The starting design is a 71-residue minibinder set against a thioesterase domain-containing protein from Enterococcaceae.

Target sequence: MHLLDYLNIETTELSKSKVVLTMKIEDFHKQPYGILHGGMNGILIETACSLGANEQLDKSSYAVGIDLQINHLKGVPNGILTTVATPDRIGQSIQVWEGKIFNEIGEMIAVGRCTLVSRKIKNNEGASTPPFSKQ

Starting design: DDDLTEEDVERRRKQRNRQETDALFDAVDRFQAAGLEVVGVRLGEAGDEFVFTFEFADGTTAEVRAPIHLQ

The predicted pose of the binder on its target:
Amino acid sequence: MHLLDYLNIETTELSKSKVVLTMKIEDFHKQPYGILHGGMNGILIETACSLGANEQLDKSSYAVGIDLQINHLKGVPNGILTTVATPDRIGQSIQVWEGKIFNEIGEMIAVGRCTLVSRKIKNNEGASTPPFSKQ
Amino acid sequence: DDDLTEEDVERRRKQRNRQETDALFDAVDRFQAAGLEVVGVRLGEAGDEFVFTFEFADGTTAEVRAPIHLQ
């Protein structure tokens, strides 16, 4: 089971120009005092940005997140969060995506940006079956 | 010295982010033109400057500084 499944994060839109995630806040997302853990904002924004960055690339490449900046604007105790990621700048080796999280009444509760680098999918020495390594 | 509104704070944040992105891609373009493949970067600030530490596929690094101008 993937982390997003454990956290009940659903992808409701996925394209090169926009990614939308939704998540209903549950008790396991919260700090002991009853508001959303700030780390959840990071997970939501980085996931949305990473999904979009990978949609930009052909099947021979993938995107790796190398920087994540988050501003936590409001604490949220309950409800459904909507995370929206859009591209800021798309380059051949680096992409920058912006992510925003909204509560049910449309207030932005967090904003962030993710910087990702493109990597080619390649075989390492023994990538699919370890070679007789260290010979 | 003047009080900043919520709109002024948001405007400055967007201005800062645009300047960071522009400086970052300017540096990446120059490194790529020089035959250096960027595989990592650390984005930071010191005083009134962005401070980028680039990592290249050949294992070398470079630091690039760019000014921050917020209005």
């Amino acid at each position: 089971m993937h982390l997003l499944d454990y956290l009940n994060i659903e992808t409701t839109e996925l394209s090169k120009s926009k990614v939308v995630l939704t998540m209903k806040i549950e008790d396991f997302h919260k700090q002991p005092y009853g508001i959303l853990h700030g780390g959840m904002n990071g997970i939501l924004i980085e996931t949305a940005c990473s999904l979009g960055a990978n949609e930009q690339l052909d099947k021979s490449s993938y995107a790796v997140g190398i920087d994540l900046q988050i501003n936590h604007l409001k604490g949220v105790p309950n409800g459904i969060l909507t995370t929206v990621a859009t591209p800021d700048r798309i380059g051949q080796s680096i992409q920058v995506w912006e992510g925003k999280i909204f509560n049910e009444i449309g207030e932005m509760i967090a904003v962030g940006r993710c910087t990702l680098v493109s990597r080619k999918i390649k075989n390492n020495e023994g990538a699919s079956t370890p070679p007789f390594s260290k010979q | 010295d003047d009080d900043l509104t919520e709109e002024d704070v948001e405007r400055r944040r967007k201005q800062r982010n645009r300047q960071e992105t522009d400086a970052l891609f300017d540096a990446v373009d120059r490194f790529q033109a020089a035959g250096l493949e960027v595989v990592g970067v650390r984005l930071g600030e010191a005083g009134d400057e962005f401070v980028f530490t680039f990592e290249f596929a050949d294992g070398t690094t470079a630091e690039v500084r760019a000014p921050i101008h917020l209005q």

The binder's first helix lies across the target's strands, with E20 and D22 forming salt bridges to target R113 and R89, and F25 and V28 resting on target I94. Its first strand hydrogen-bonds through the V39 backbone to target R119, while V41 and L43 meet target I66 and D67. Every structure and outcome here is computed, and nothing has been measured. All substitutions are in the binder, each variant being built on the running best.

Q: N17 lies against target R113, and L43 against target D67. What do N17→Q and L43→H do?

A: Computed binding goes down sharply, and the starting design stays. The variant has no reliable pose, so the contacts cannot show which substitution is responsible.

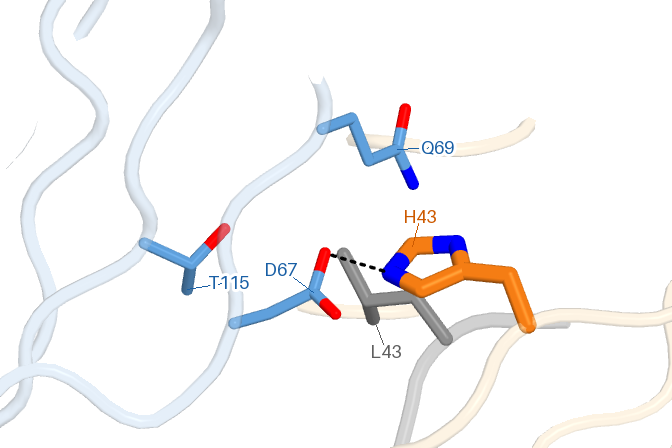
L43→H near target D67, Q69 and T115, with the old side chain gray, the new one orange and target residues blue. Here and below, any dashes link polar atoms that lie close in one sampled model; the text counts only contacts that most of the models share.

Q: V28 rests on target I94, and G40, in the first strand, grazes target I66. How does V28→A with G40→N fare?

A: It is a better predicted binder and becomes the running best. A28 still reaches target I94, N40 brushes target I66, V117 and R119, and binder F25 adds contact with target G91 and Q95. The smaller alanine may let the helix settle closer, though either substitution could be responsible.

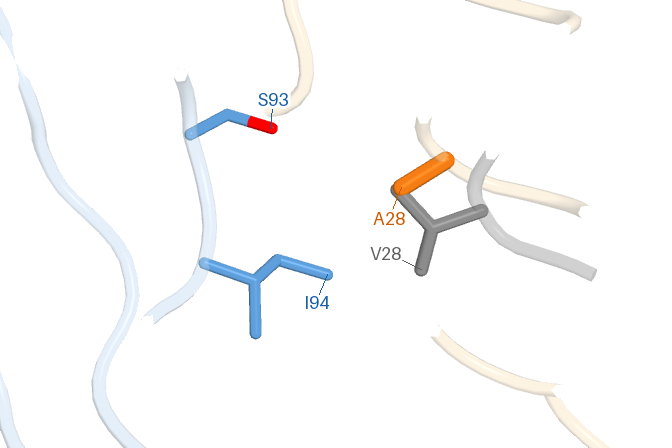
V28→A beside target S93 and I94.

Q: N17 still meets target R113, and the helix's L24 leans on target I94. What follows from N17→K and L24→V?

A: The predicted effect is strongly negative. K17 leaves target R113 for a salt bridge with target D67 and contact with Q69, while the shorter V24 hardly reaches target I94. The new charge pair apparently cannot repay the lost packing.

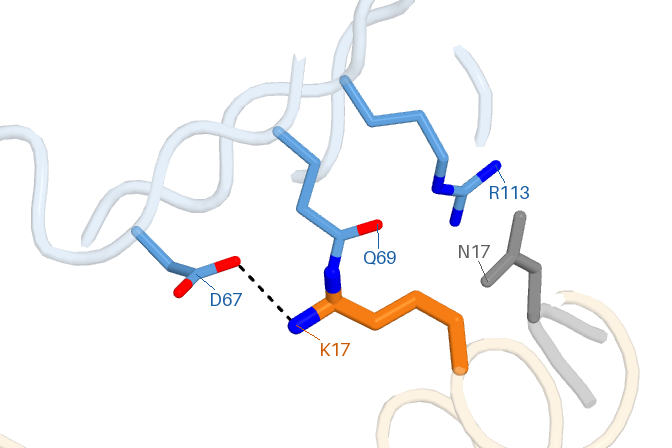
N17→K among target D67, Q69 and R113.

Q: V9, in the helix, has no steady partner, and V38, in a loop, skims target S93 and S118. What about V9→R with V38→I?

A: Computed binding goes up, and both are carried forward. I38 packs against target S93, although binder A28 loses target I94. R9 makes no lasting contact, so isoleucine's extra reach is the more visible explanation, without being isolated.

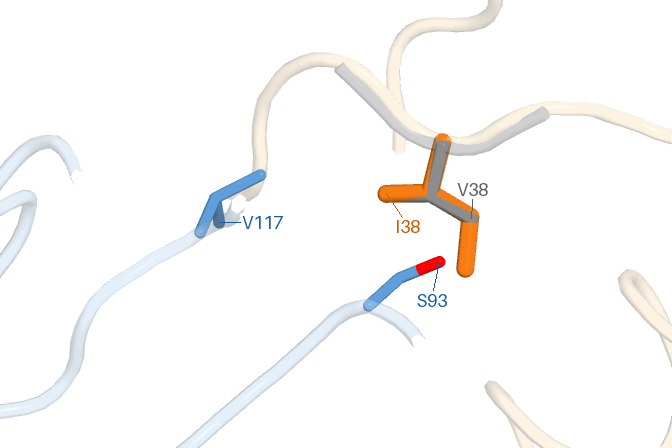
V38→I beside target S93 and V117.

Q: E20 forms a salt bridge with target R113, and N40 lightly touches target I66, V117 and R119. What happens with E20→Q and N40→Y?

A: Computed binding is essentially unchanged, and neither is kept. Neutral Q20 only grazes target R113, while the Y40 ring settles on target I66. Either a loss and a gain cancel, or neither contact matters much.

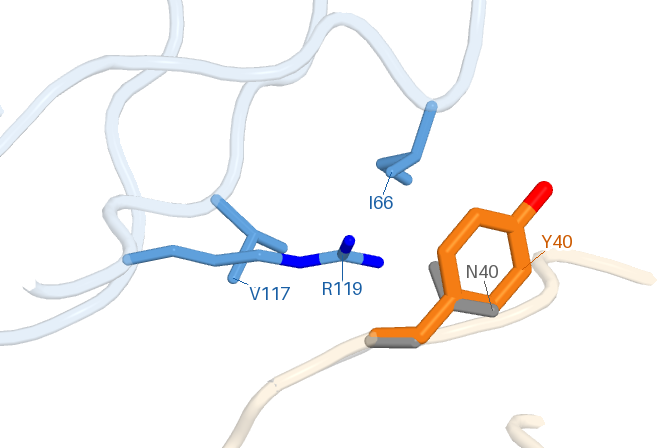
N40→Y near target I66, V117 and R119.

Q: N17 and E20 both engage target R113, by packing and by charge. What comes of shortening them with N17→A and E20→D?

A: The variant is a much poorer predicted binder, with no dependable pose. Since losing the E20 salt bridge was tolerated in the previous variant, suspicion leans toward N17→A, but only as an inference.

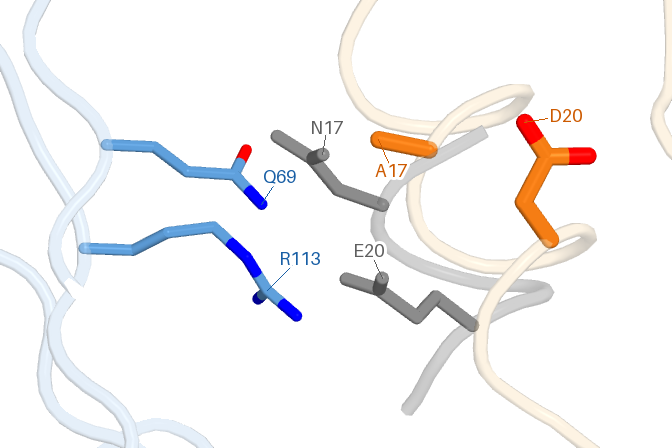
N17→A and E20→D near target Q69 and R113, with the variant laid onto the earlier design's pose.

Q: Along the helix, N17 touches target R113, T21 hydrogen-bonds to it and contacts target R89, and Q32 meets target Q92 and hydrogen-bonds to S93. How do N17→L, T21→L and Q32→E fare?

A: The predicted effect is negative. L17 stays on target R113, and E32 adds a hydrogen bond to the target S93 backbone. L21 packs on target V96 but has no hydroxyl to offer R113. Stripping polar partners from that arginine is a plausible cost.

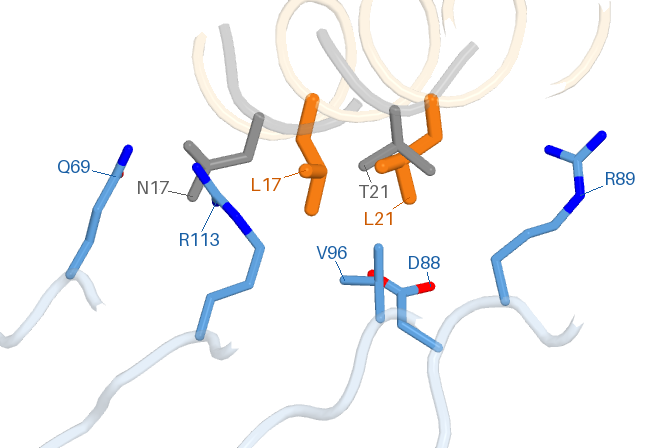
T21→L and N17→L among target Q69, D88, R89, V96 and R113.

Q: D22 pairs with target R89, F25 spreads over target R89, G91 and I94 to V96, and L43 contacts target I66, D67 and T115. What do D22→I, F25→L and L43→I do?

A: Computed binding goes down steeply. I22 cannot form the salt bridge, L25 retains only target I94, and I43 loses target I66. Binder E20 also ends up near the like-charged target D67. The broken salt bridge is a likely contributor, but these changes cannot be separated.

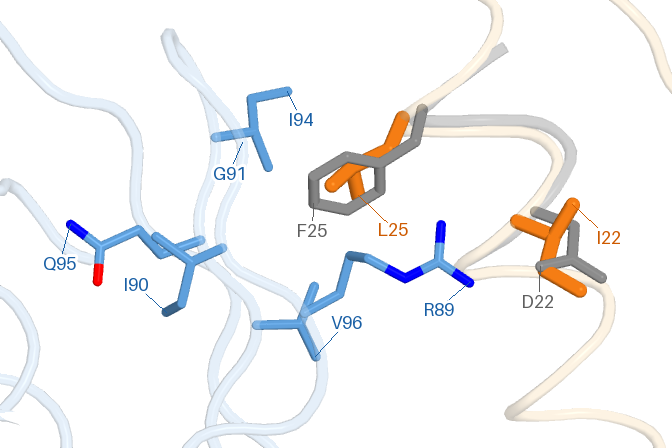
F25→L and D22→I by target R89, G91, I94 and V96.

Q: The helix's R16 brushes target Q69, N17 sits on target R113, and L43 on target I66, D67 and T115. What is the effect of R16→T, N17→K and L43→R?

A: It is strongly negative in the prediction, and no trustworthy pose emerges. Placing arginine near the acidic target D67 might look attractive, but this combination gives the idea no support.

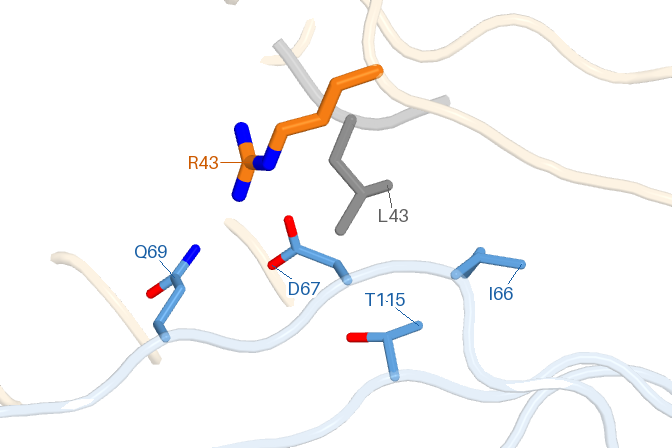
L43→R near target I66, D67, Q69 and T115.

Q: R16 grazes target Q69, F25 covers the patch around target I94, and Q32 engages target Q92 and S93. What about R16→Y, F25→V and Q32→E?

A: This is a better predicted binder, and all three enter the running best. Y16 has no steady contact, V25 keeps target R89 and I94, and E32 packs on target Q92 and S93, retaining the hydrogen bond. Binder R18 and D26 gain salt bridges to target D88 and R89, and T21 reaches target V96, while E20 loses its bridge and L43 some packing. Removing the bulky ring may let the helix reseat, though no substitution earns the credit alone.

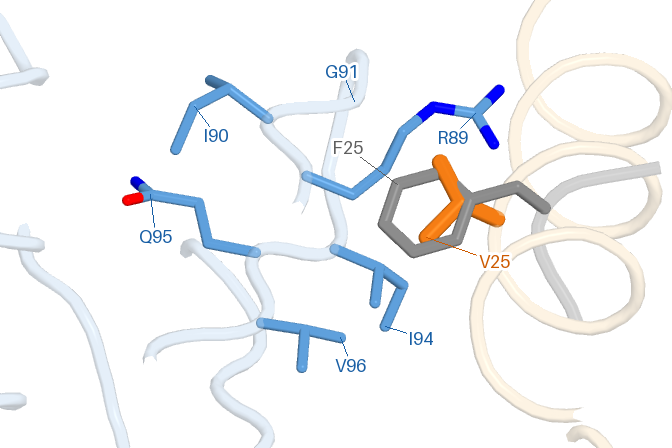
F25→V by target R89, G91, I94 and V96.

Q: V25 contacts target R89 and I94, and the V39 backbone bonds to target R119. What follows from V25→A and V39→F?

A: Computed binding goes down. F39 keeps the backbone bond and adds packing on target R119, but A25 no longer reaches target I94. Despite gains elsewhere, binder D26, A28 and D29 lose their contacts with target R89, I94 and Q92. Alanine may be too small to hold the helix in place.

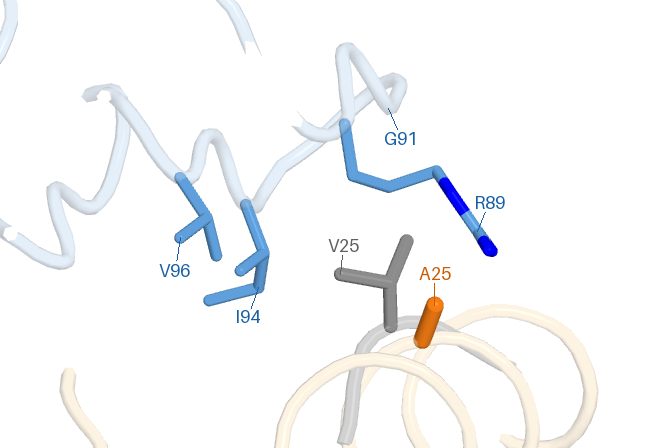
V25→A near target R89, G91, I94 and V96.

Q: In the first strand, N40 skims target I66 and R119, and V41 rests on target I66. How do N40→V and V41→T fare?

A: They make a far poorer predicted binder. V40 only brushes target R119, and T41 touches both target I66 and I94. The contacts explain little, though a hydroxyl between two hydrophobic side chains could be costly.

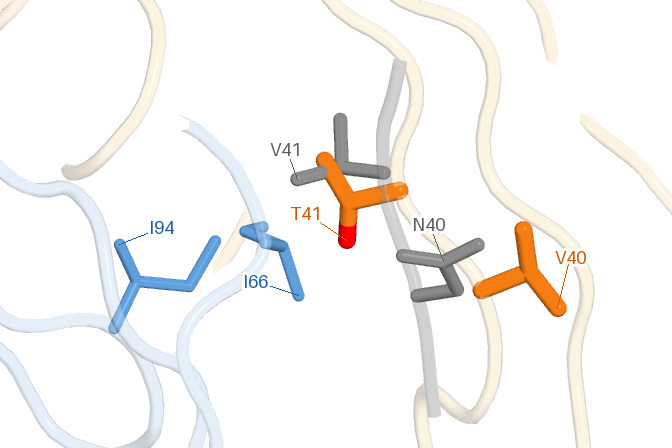
V41→T and N40→V beside target I66 and I94.

Q: D26 pairs with target R89, E32 hydrogen-bonds to target S93, and V39 bonds to target R119. What happens with D26→N, E32→L and V39→I?

A: The predicted effect is large and negative. I39 preserves the backbone bond, but N26 offers target R89 only a neutral hydrogen bond, and L32 touches just target Q92. Binder V25 also slips off target I94. Losing both carboxylates probably loosens the helix.

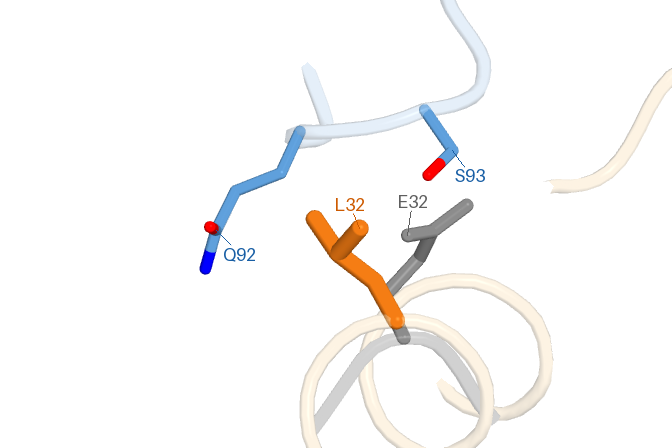
E32→L beside target Q92 and S93.

Q: E32 sits on target Q92 and S93, and L43 on target D67. What do E32→Q and L43→V do?

A: Computed binding goes down a long way. Q32 scarcely touches its partners, V43 has no steady contact, and binder V25 loses target I94. Glutamine bonded well here in earlier designs, so the cause may be its changed setting or the shorter reach of V43.

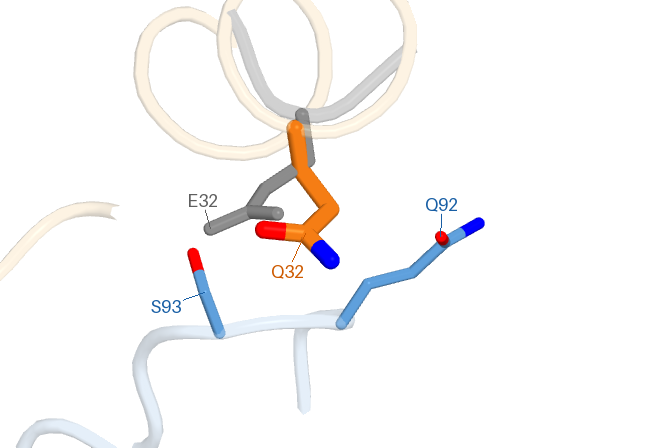
E32→Q next to target Q92 and S93.

Q: N17 meets target R113, V25 meets target R89 and I94, and F56, in the second strand, has no steady target contact. What comes of N17→L, V25→F and F56→A?

A: The variant is a much poorer predicted binder. L17 only grazes target Q69 and R113. F25 covers more surface, yet the binder's R18 and D26 salt bridges disappear, as does T21's contact with target V96. The ring may displace the helix, and F56→A may weaken the binder's own core.

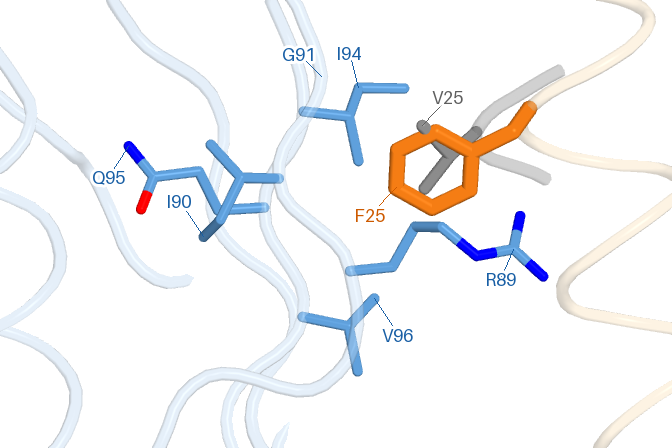
V25→F by target R89, G91, I94 and V96.

Q: The helix's R11 has no steady partner. What if R11→A accompanies N17→L and V25→F, at the positions touching target R113, R89 and I94?

A: The predicted effect is negative, though less so than with F56→A, which hints that F56 supports the fold. A11 makes no lasting contact, L17 packs on target R113, and F25 spreads widely. Binder D26 and T21 again lose target R89 and V96, consistent with the ring shifting the helix.

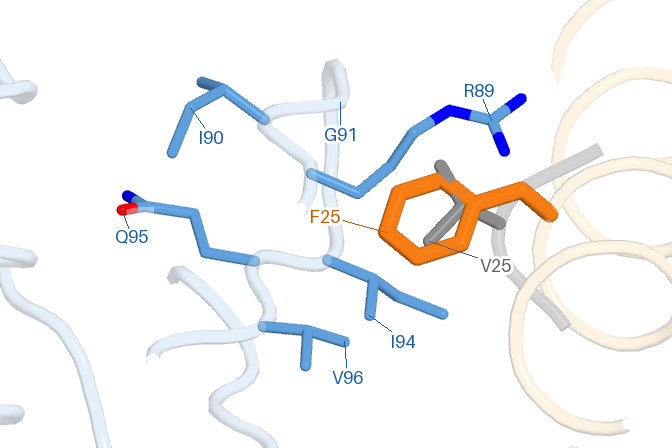
V25→F among target R89, G91, I94, Q95 and V96.

Q: D26 forms a salt bridge with target R89, and I38 now lightly touches target S93, V117 and S118. How do D26→Q and I38→F fare?

A: Computed binding goes down heavily. F38 packs against target S93, I94 and V117, but Q26 has no steady partner, and binder R18 and D29 lose their links to target D88 and Q92. Added hydrophobic contact apparently cannot replace this polar network.

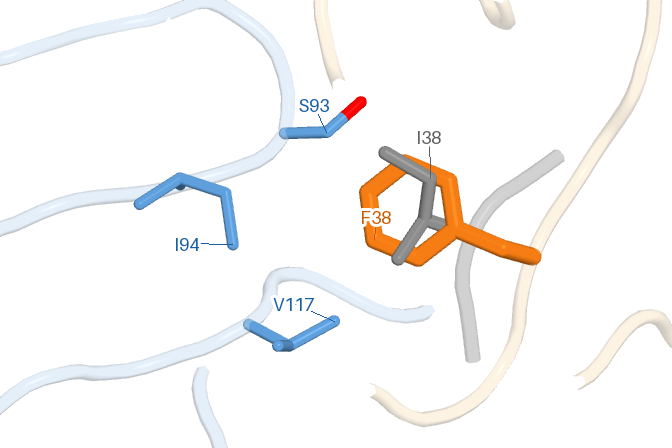
I38→F beside target S93, I94 and V117.

The overall best carries V9→R, R16→Y, F25→V, V28→A, Q32→E, V38→I and G40→N. It is a far better predicted binder than the start, with a confidently modelled interface.

Final design: DDDLTEEDRERRRKQYNRQETDALVDAADRFEAAGLEIVNVRLGEAGDEFVFTFEFADGTTAEVRAPIHLQ

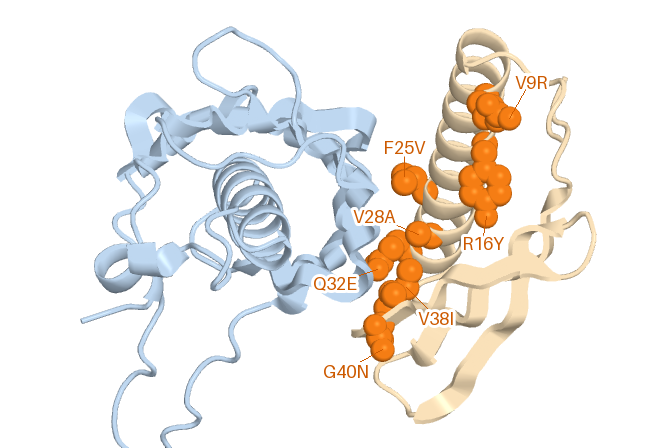
The whole final complex, with the target pale blue, the binder pale orange and side chains that differ from the start as orange spheres.

Against this target, the predictions favor a helix that covers target I94 with modest hydrophobic side chains, binder L24, V25 and A28, surrounded by polar partners. These are acidic D22 and D26 for target R89, basic R18 for target D88, N17 and T21 for target R113, and D29 and E32 for the target's Q92–S93 loop. In the binder's strand, they favor the V39 backbone bond to target R119, hydrophobic V41 on target I66, and L43 against target D67.

The predictions argue against replacing binder N17 or L43, removing the acids facing target R89, shrinking position 25 to alanine, or adding aromatic bulk at 25 or 38 at the expense of salt bridges. Since substitutions always came in groups, these preferences are inferred from patterns across variants.